Engineer: The target is a DUF1844 domain-containing protein from Chloroflexota. The site is mostly helical, with a few loop residues, and the design is a 94-residue minibinder.

Target: MSEETSNGIISEDQAVELLALFVSSAQLLMHEPAHYGPLRLLTATERLSAMMLEKATEETRPFLELAIERIPQMHVQMSDVPAYKAGLEELNAAIGDCLVRRAGLEEGASQ

Starting binder: GKKEKHKKKVKELEDSLDKQVDKHDEVLEKNKDNKLLSKIILDDFEYTGTMHILSVIYQAKKDGDSKDDIDDWKNVKKRFLKKVRKLRIKFLLN

Co-folded model of the target and the binder:
Amino acid sequence: MSEETSNGIISEDQAVELLALFVSSAQLLMHEPAHYGPLRLLTATERLSAMMLEKATEETRPFLELAIERIPQMHVQMSDVPAYKAGLEELNAAIGDCLVRRAGLEEGASQ
Amino acid sequence: GKKEKHKKKVKELEDSLDKQVDKHDEVLEKNKDNKLLSKIILDDFEYTGTMHILSVIYQAKKDGDSKDDIDDWKNVKKRFLKKVRKLRIKFLLN
Repeated sequence: MSEETSNGIISEDQAVELLALFVSSAQLLMHEPAHYGPLRLLTATERLSAMMLEKATEETRPFLELAIERIPQMHVQMSDVPAYKAGLEELNAAIGDCLVRRAGLEEGASQ
Repeated sequence: GKKEKHKKKVKELEDSLDKQVDKHDEVLEKNKDNKLLSKIILDDFEYTGTMHILSVIYQAKKDGDSKDDIDDWKNVKKRFLKKVRKLRIKFLLN
């Protein structure tokens, strides 16, 4: 019935800190320019990726490493809209590939 | 002219940042007794505002803007960080 969650990919403290960031960001975004939305979401993505990196599986790690490297570069370039949009497309493609790799793992495990 | 257009853009960015400072002050005041939440809010605000200003500086350098025009943006950053420091004093220090 109960299973230890000490094997979790992030700690409950890390998860709660990220939840606080999401909730406070959502509140503040009601009063911020629209382009801050991607900025705050990618900041949370980078932070979550860094939290996950130590225990991540090989299926997930390539996305985490990309996010940690690219997101700070994208933030410095956010006023260059074409470059920023290209970065978003790259991240979306990478997370999509990650989801496919993970779906293959789940199928293999259920056999 | 071009000089007046630049000064207008500098003012617009700083006015936008000042409105954001005011809104953060309001949210922080409503959560005044919670220093853990306040620190998260302030750290994120400093980062997001700083990245926004740095992106403007990056674009200005890429566009070949003069040193004086780029310095105007750097001064916006300095004033922004001072305002964030005032919020940290108010809400994280007693």

Analyst: The binder meets that site with helices 1 and 2. All structures and binding outcomes here are computed, not measured.

Engineer: The first step combines Leu17Ile, Ile41Leu, Asp44Trp and Val56Tyr. On helix 2, Asp44 touches target Leu21, hydrogen-bonds to Ser25 and forms a salt bridge with Arg40. Ile41 rests on target Ser24, while Leu17 and Val56 graze target Tyr36 and Ser79. Quick sanity check: gain, loss, or wash?

Analyst: A predicted loss, with no reliable placement of the binder. Removing the salt bridge may contribute, but the changes can't be separated.

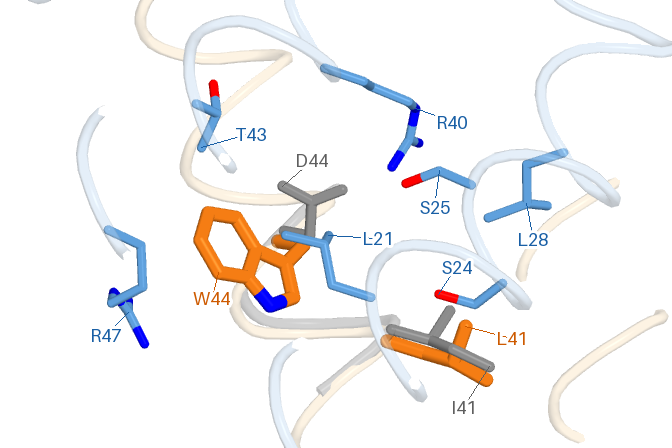
Asp44Trp and Ile41Leu near target Leu21, Ser24 and Arg40, with old side chains gray, new ones orange and target residues blue. Here and below, any dashes link polar atoms that lie close in one sampled model; the text goes by what most predictions agree on, which may be fewer bonds.

Engineer: Back on the starting design, Tyr58 in helix 2 lies against target Val76 and Gln77, hydrogen-bonding to the latter. After Tyr58Asn, does it bind more or less avidly?

Analyst: Apparently neither; predicted binding looks unchanged, so Tyr58 stays. Asparagine hydrogen-bonds to the backbone of target Val76, perhaps offsetting lost contacts.

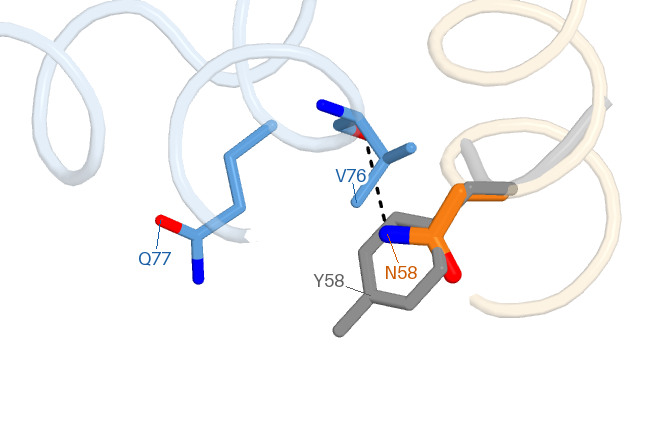
Tyr58Asn beside target Val76 and Gln77.

Engineer: Next come Gln20Phe, Lys23Leu, His52Tyr and Tyr58Pro. On helix 1, Gln20 contacts target Glu32 and Tyr36, and Lys23 meets target His31. On helix 2, His52 hydrogen-bonds to target His35 and Tyr36. How's binding affected?

Analyst: Very negatively, in the prediction, and no dependable complex emerges. Proline can disrupt a helix and tyrosine may not fit where histidine does, but neither is isolated.

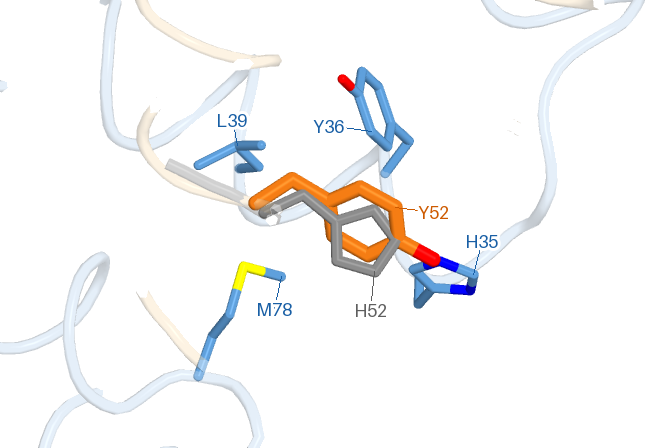
His52Tyr among target His35, Tyr36, Leu39 and Met78.

Engineer: Ser16 on helix 1 only brushes target Pro33. Does the Ser16Leu variant lose affinity?

Analyst: No, predicted affinity is preserved. Leucine settles against target Pro33, but that contact seems to add little, and the change isn't kept.

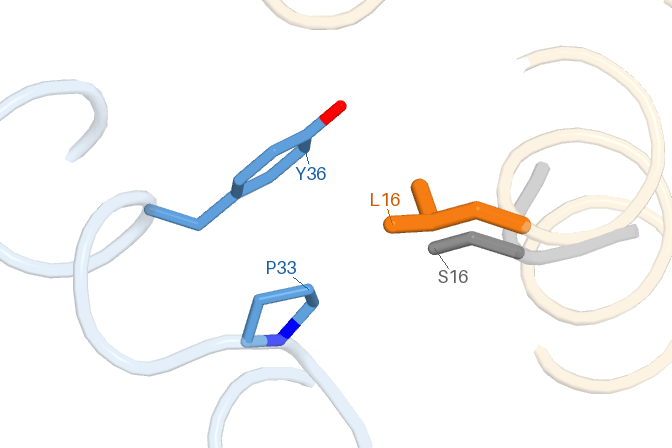
Ser16Leu near target Pro33 and Tyr36.

Engineer: Tyr58Met replaces the ring lying on target Val76 and Gln77. Gain, loss, or wash?

Analyst: A computed wash, so the start remains the running best. Methionine scarcely reaches target Val76, while binder Gln59 gains contact with target Ser79. The ring appears dispensable.

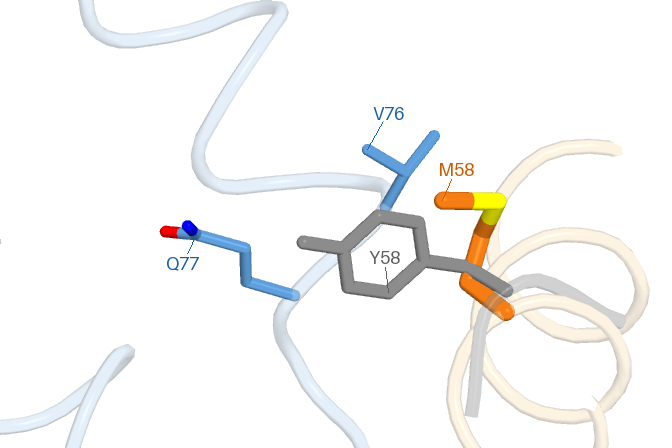
Tyr58Met beside target Val76 and Gln77.

Engineer: Now Leu17Ile, Gln20Tyr, Ile40Trp and Val56Ile. Ile40 on helix 2 touches target Glu17 and Leu21, Gln20 hydrogen-bonds to target Tyr36, and the other two make glancing contacts. Does this bind more or less avidly?

Analyst: Far less avidly, the prediction suggests. Two larger aromatics might crowd the interface, but without a trustworthy bound structure the cause stays open.

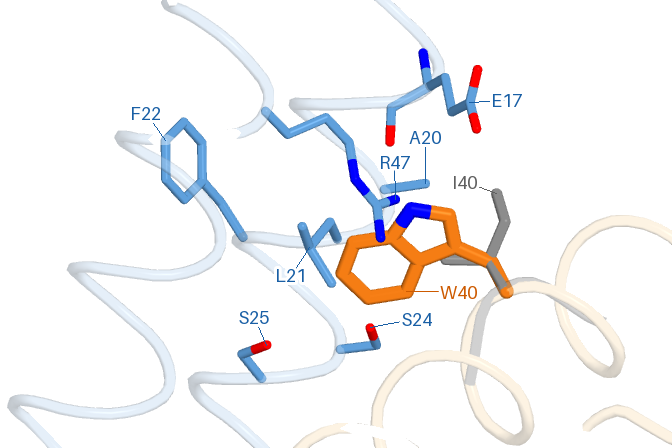
Ile40Trp, overlaid on the earlier design's pose, near target Glu17, Ala20 and Leu21.

Engineer: Tyr47 on helix 2 sits against target Thr43 and His75, hydrogen-bonding to the histidine. How's binding affected by Tyr47Phe?

Analyst: Positively, as modelled, and this becomes the running best. The ring keeps both neighbors without the hydrogen bond, and binder His24 loses its bond to target Arg40. Perhaps shedding water from the hydroxyl costs more than its bond repays.

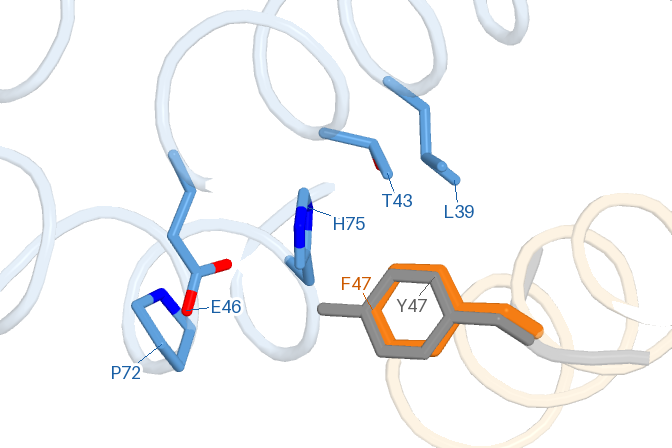
Tyr47Phe among target Leu39, Thr43 and His75.

Engineer: Phe47Leu then takes that ring away from target Thr43 and His75. Does the variant lose affinity?

Analyst: No, computed affinity holds, though Phe47 stays. Leucine retains only target Thr43, suggesting that nonpolar character matters more here than aromaticity.

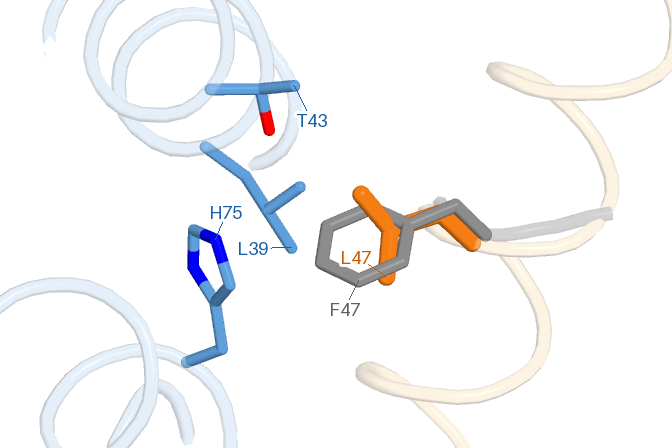
Phe47Leu among target Leu39, Thr43 and His75.

Engineer: Gln59 on helix 2 skims target Ser79 and Asp80. Quick check on Gln59Tyr: gain, loss, or wash?

Analyst: A predicted loss. Tyrosine contacts and hydrogen-bonds to target Asp80, while binder Tyr58 slips off target Gln77. Since Tyr58 seems replaceable, these contacts don't readily explain it.

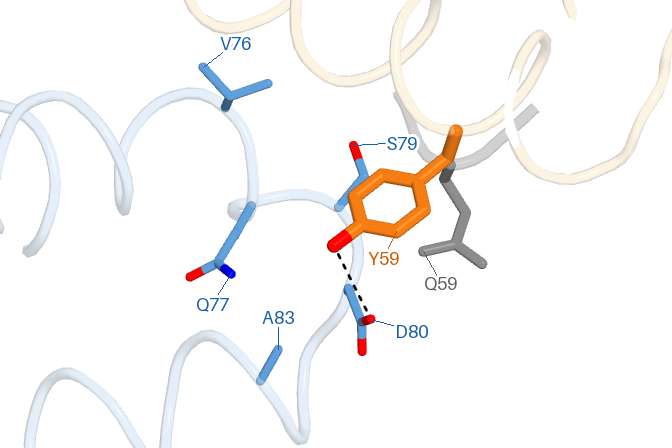
Gln59Tyr near target Gln77, Ser79 and Asp80.

Engineer: Take Ser16Glu, Asp33Gly, Met51Leu and Tyr58Asn together. Met51 on helix 2 leans on target His75, the binder's loop residue Asp33 has no lasting contact, and the others sit as before. More or less avid binding?

Analyst: Much less avid, by prediction, with no convincing docked arrangement. Tyr58Asn alone is neutral in the starting design, which points toward the other changes or their combination.

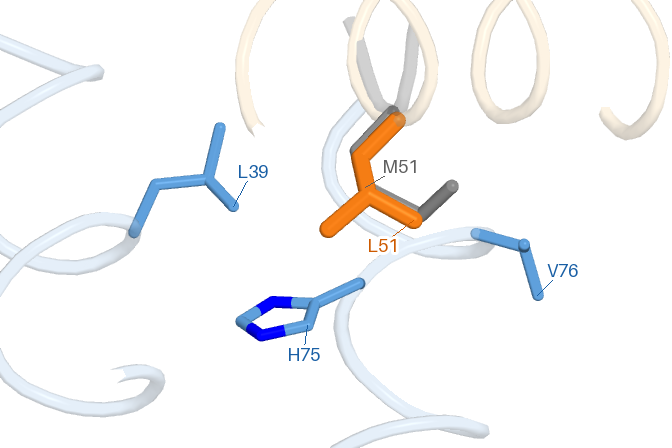
Met51Leu near target Leu39, His75 and Val76.

Engineer: Next are Lys23Arg, Leu37Glu, Gly49Asn and Lys62Arg. Lys23 hydrogen-bonds to target His31. On helix 2, Leu37 and Gly49 graze target Ala20 and Tyr36, and Lys62 pairs with target Asp80. How's binding affected?

Analyst: Very negatively, as computed, and the binder's position is uncertain. A charge beside alanine, or added bulk at a glycine, could be responsible.

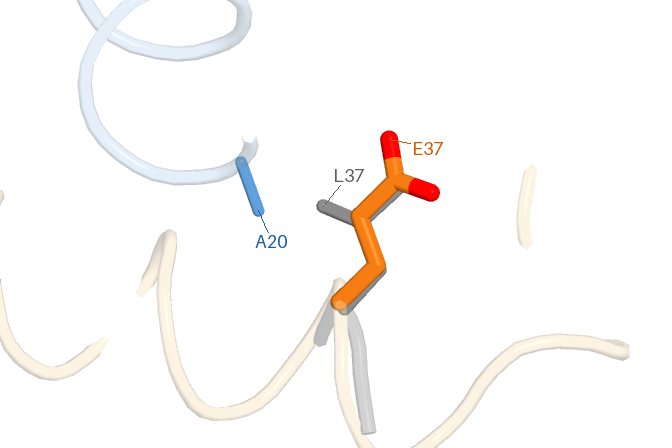
Leu37Glu, overlaid on the earlier design's pose, beside target Ala20.

Engineer: Asp44 still touches target Leu21 and pairs with target Arg40. Does the Asp44Pro variant lose affinity?

Analyst: Yes, predicted affinity is lost. Proline keeps the Leu21 contact but not the salt bridge, and binder His52 loses its bond to target His35. Both the missing charge and helix strain are plausible causes.

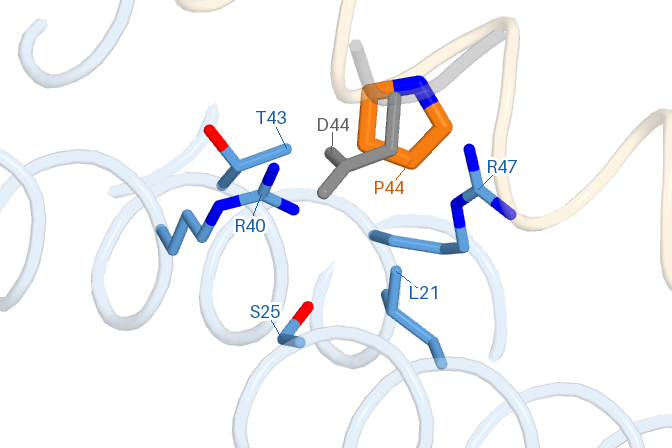
Asp44Pro near target Leu21, Arg40 and Arg47.

Engineer: His24 on helix 1 rests on target Leu28. Is His24Tyr a gain, loss, or wash?

Analyst: A modelled wash, so it isn't kept. Tyrosine holds that contact and adds hydrogen bonds to target Glu32 and Arg40, which may merely replace bonds to water.

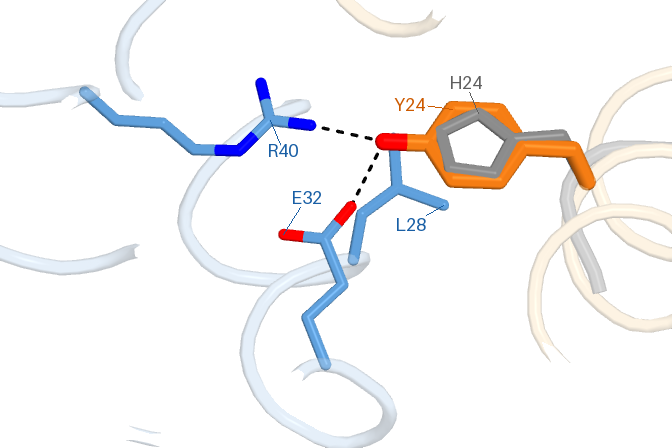
His24Tyr among target Leu28, Glu32 and Arg40.

Engineer: Asp44Glu lengthens the acid facing target Leu21 and Arg40. Does the design bind more or less avidly?

Analyst: More avidly, it seems from the prediction, making this the running best. Glutamate still touches target Leu21 but pairs with target Arg47, while binder Thr48 gains contact with target Arg40. The extra reach probably allows a better-placed salt bridge.

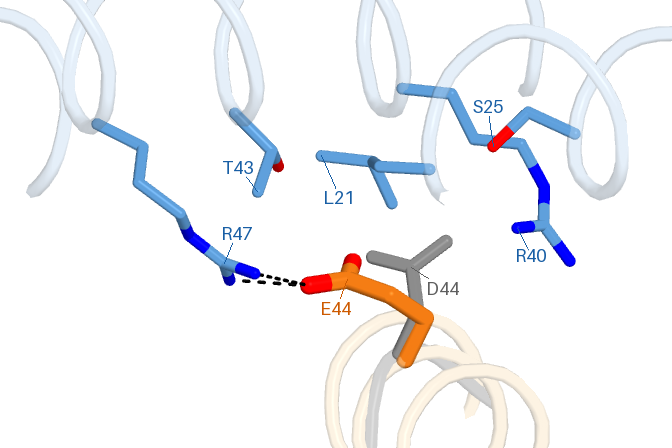
Asp44Glu near target Leu21, Arg40 and Arg47.

Engineer: Gln59 still hardly reaches target Ser79 and Asp80. How's binding affected by Gln59Leu?

Analyst: It isn't, really, in the model, and the running best stands. Leucine sits against both residues, but such polar partners may offer it little.

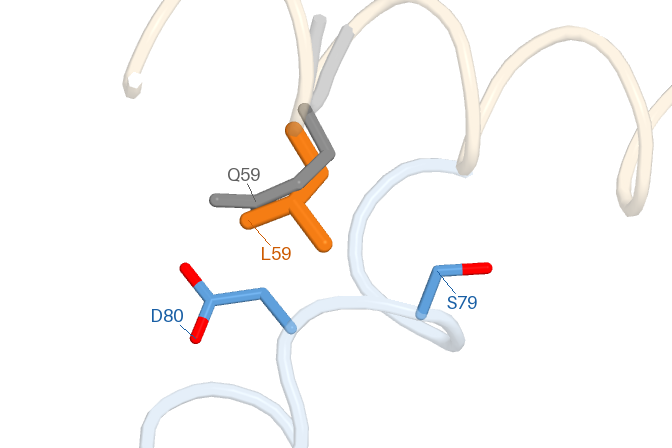
Gln59Leu beside target Ser79 and Asp80.

Engineer: Now Gln20Ala, Lys23Phe and Arg79Lys join Gln59Leu. Gln20 touches target Glu32 and bonds to target Tyr36, Lys23 meets target His31, and binder Arg79 on helix 3 has no stable contact. Does this variant lose affinity?

Analyst: No, it gains predicted affinity, and all four changes carry forward. Phe23 spreads across target Gln27, Leu28 and His31, while Ala20 makes only light contact. Binder His24 now bonds to target Glu32, and Ile41 reaches target Leu28. Better coverage of that leucine is a plausible reason, though no single change can take the credit.

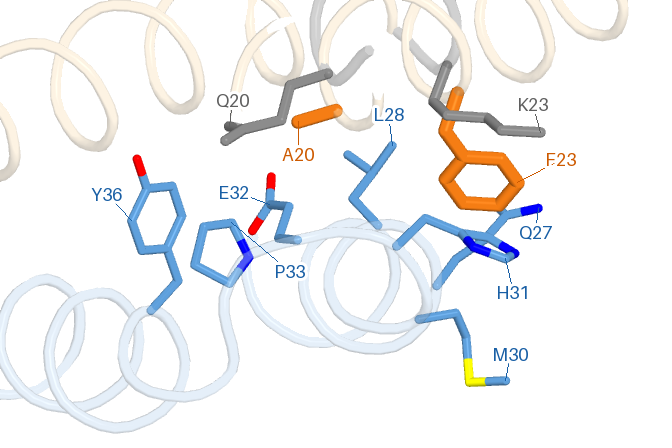
Lys23Phe and Gln20Ala near target Gln27, Leu28, His31 and Glu32.

Engineer: Consider Lys19Asn, Phe23Asn, Ile41Leu and Lys62Arg. Lys19 on helix 1 brushes target His31, Phe23 covers the patch just described, Ile41 touches target Ser24 and Leu28, and Lys62 pairs with target Asp80. Gain, loss, or wash?

Analyst: A large predicted loss. Leu41 and Arg62 keep their partners, but Asn19 makes no regular contact, Asn23 retains only target His31, and binder Val27 leaves target Leu28. Uncovering that patch is a likely contributor, though it isn't isolated.

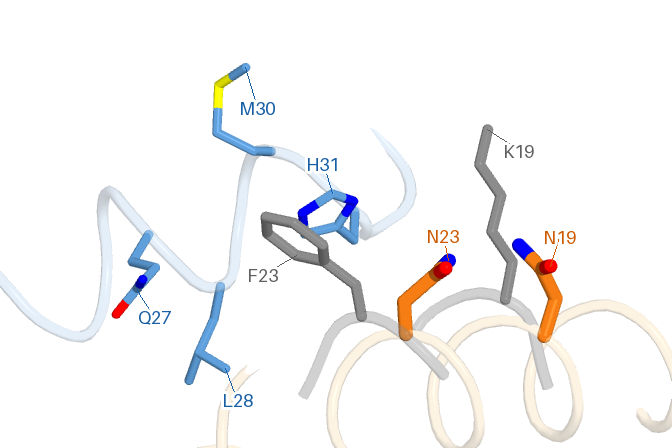
Phe23Asn and Lys19Asn near target Gln27, Leu28 and His31.

Engineer: Which design comes out best overall?

Analyst: The one carrying Gln20Ala, Lys23Phe, Asp44Glu, Tyr47Phe, Gln59Leu and Arg79Lys. It is predicted to bind far better than the start, with a confidently modelled interface.

Final binder: GKKEKHKKKVKELEDSLDKAVDFHDEVLEKNKDNKLLSKIILDEFEFTGTMHILSVIYLAKKDGDSKDDIDDWKNVKKKFLKKVRKLRIKFLLN

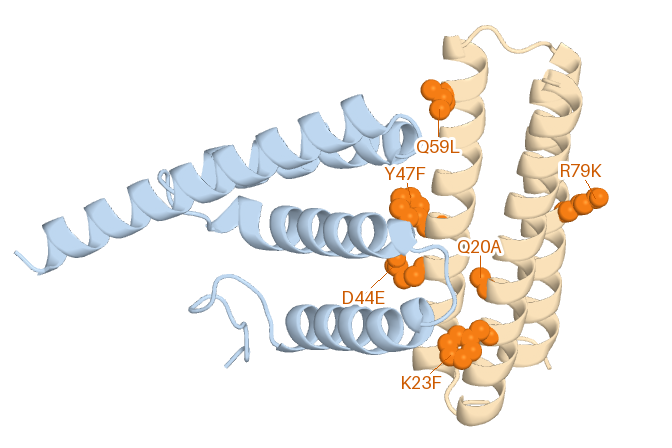
The final complex, with the target pale blue, the binder pale orange and side chains that differ from the start as orange spheres.

Engineer: So what does this target want from a binder?

Analyst: The predictions favor nonpolar cover around target Leu28, supplied by binder Phe23, Val27 and Ile41, with His24 bonding to target Glu32. They favor an acid at binder position 44, preferably glutamate reaching target Arg47, and phenylalanine or leucine over tyrosine at binder position 47.

The favored design also keeps Thr48 on target Leu39, Met51 on target His75, His52 bonded to target His35 and Tyr36, Ser55 bonded to target Ser79, and Lys62 paired with target Asp80, though none is tested alone. Binder positions 16, 24 and 58 tolerate the single changes tried, and extra hydrogen bonds don't guarantee a gain. The predictions argue against proline at 44, tyrosine at 59 and, more tentatively, a small polar residue at 23.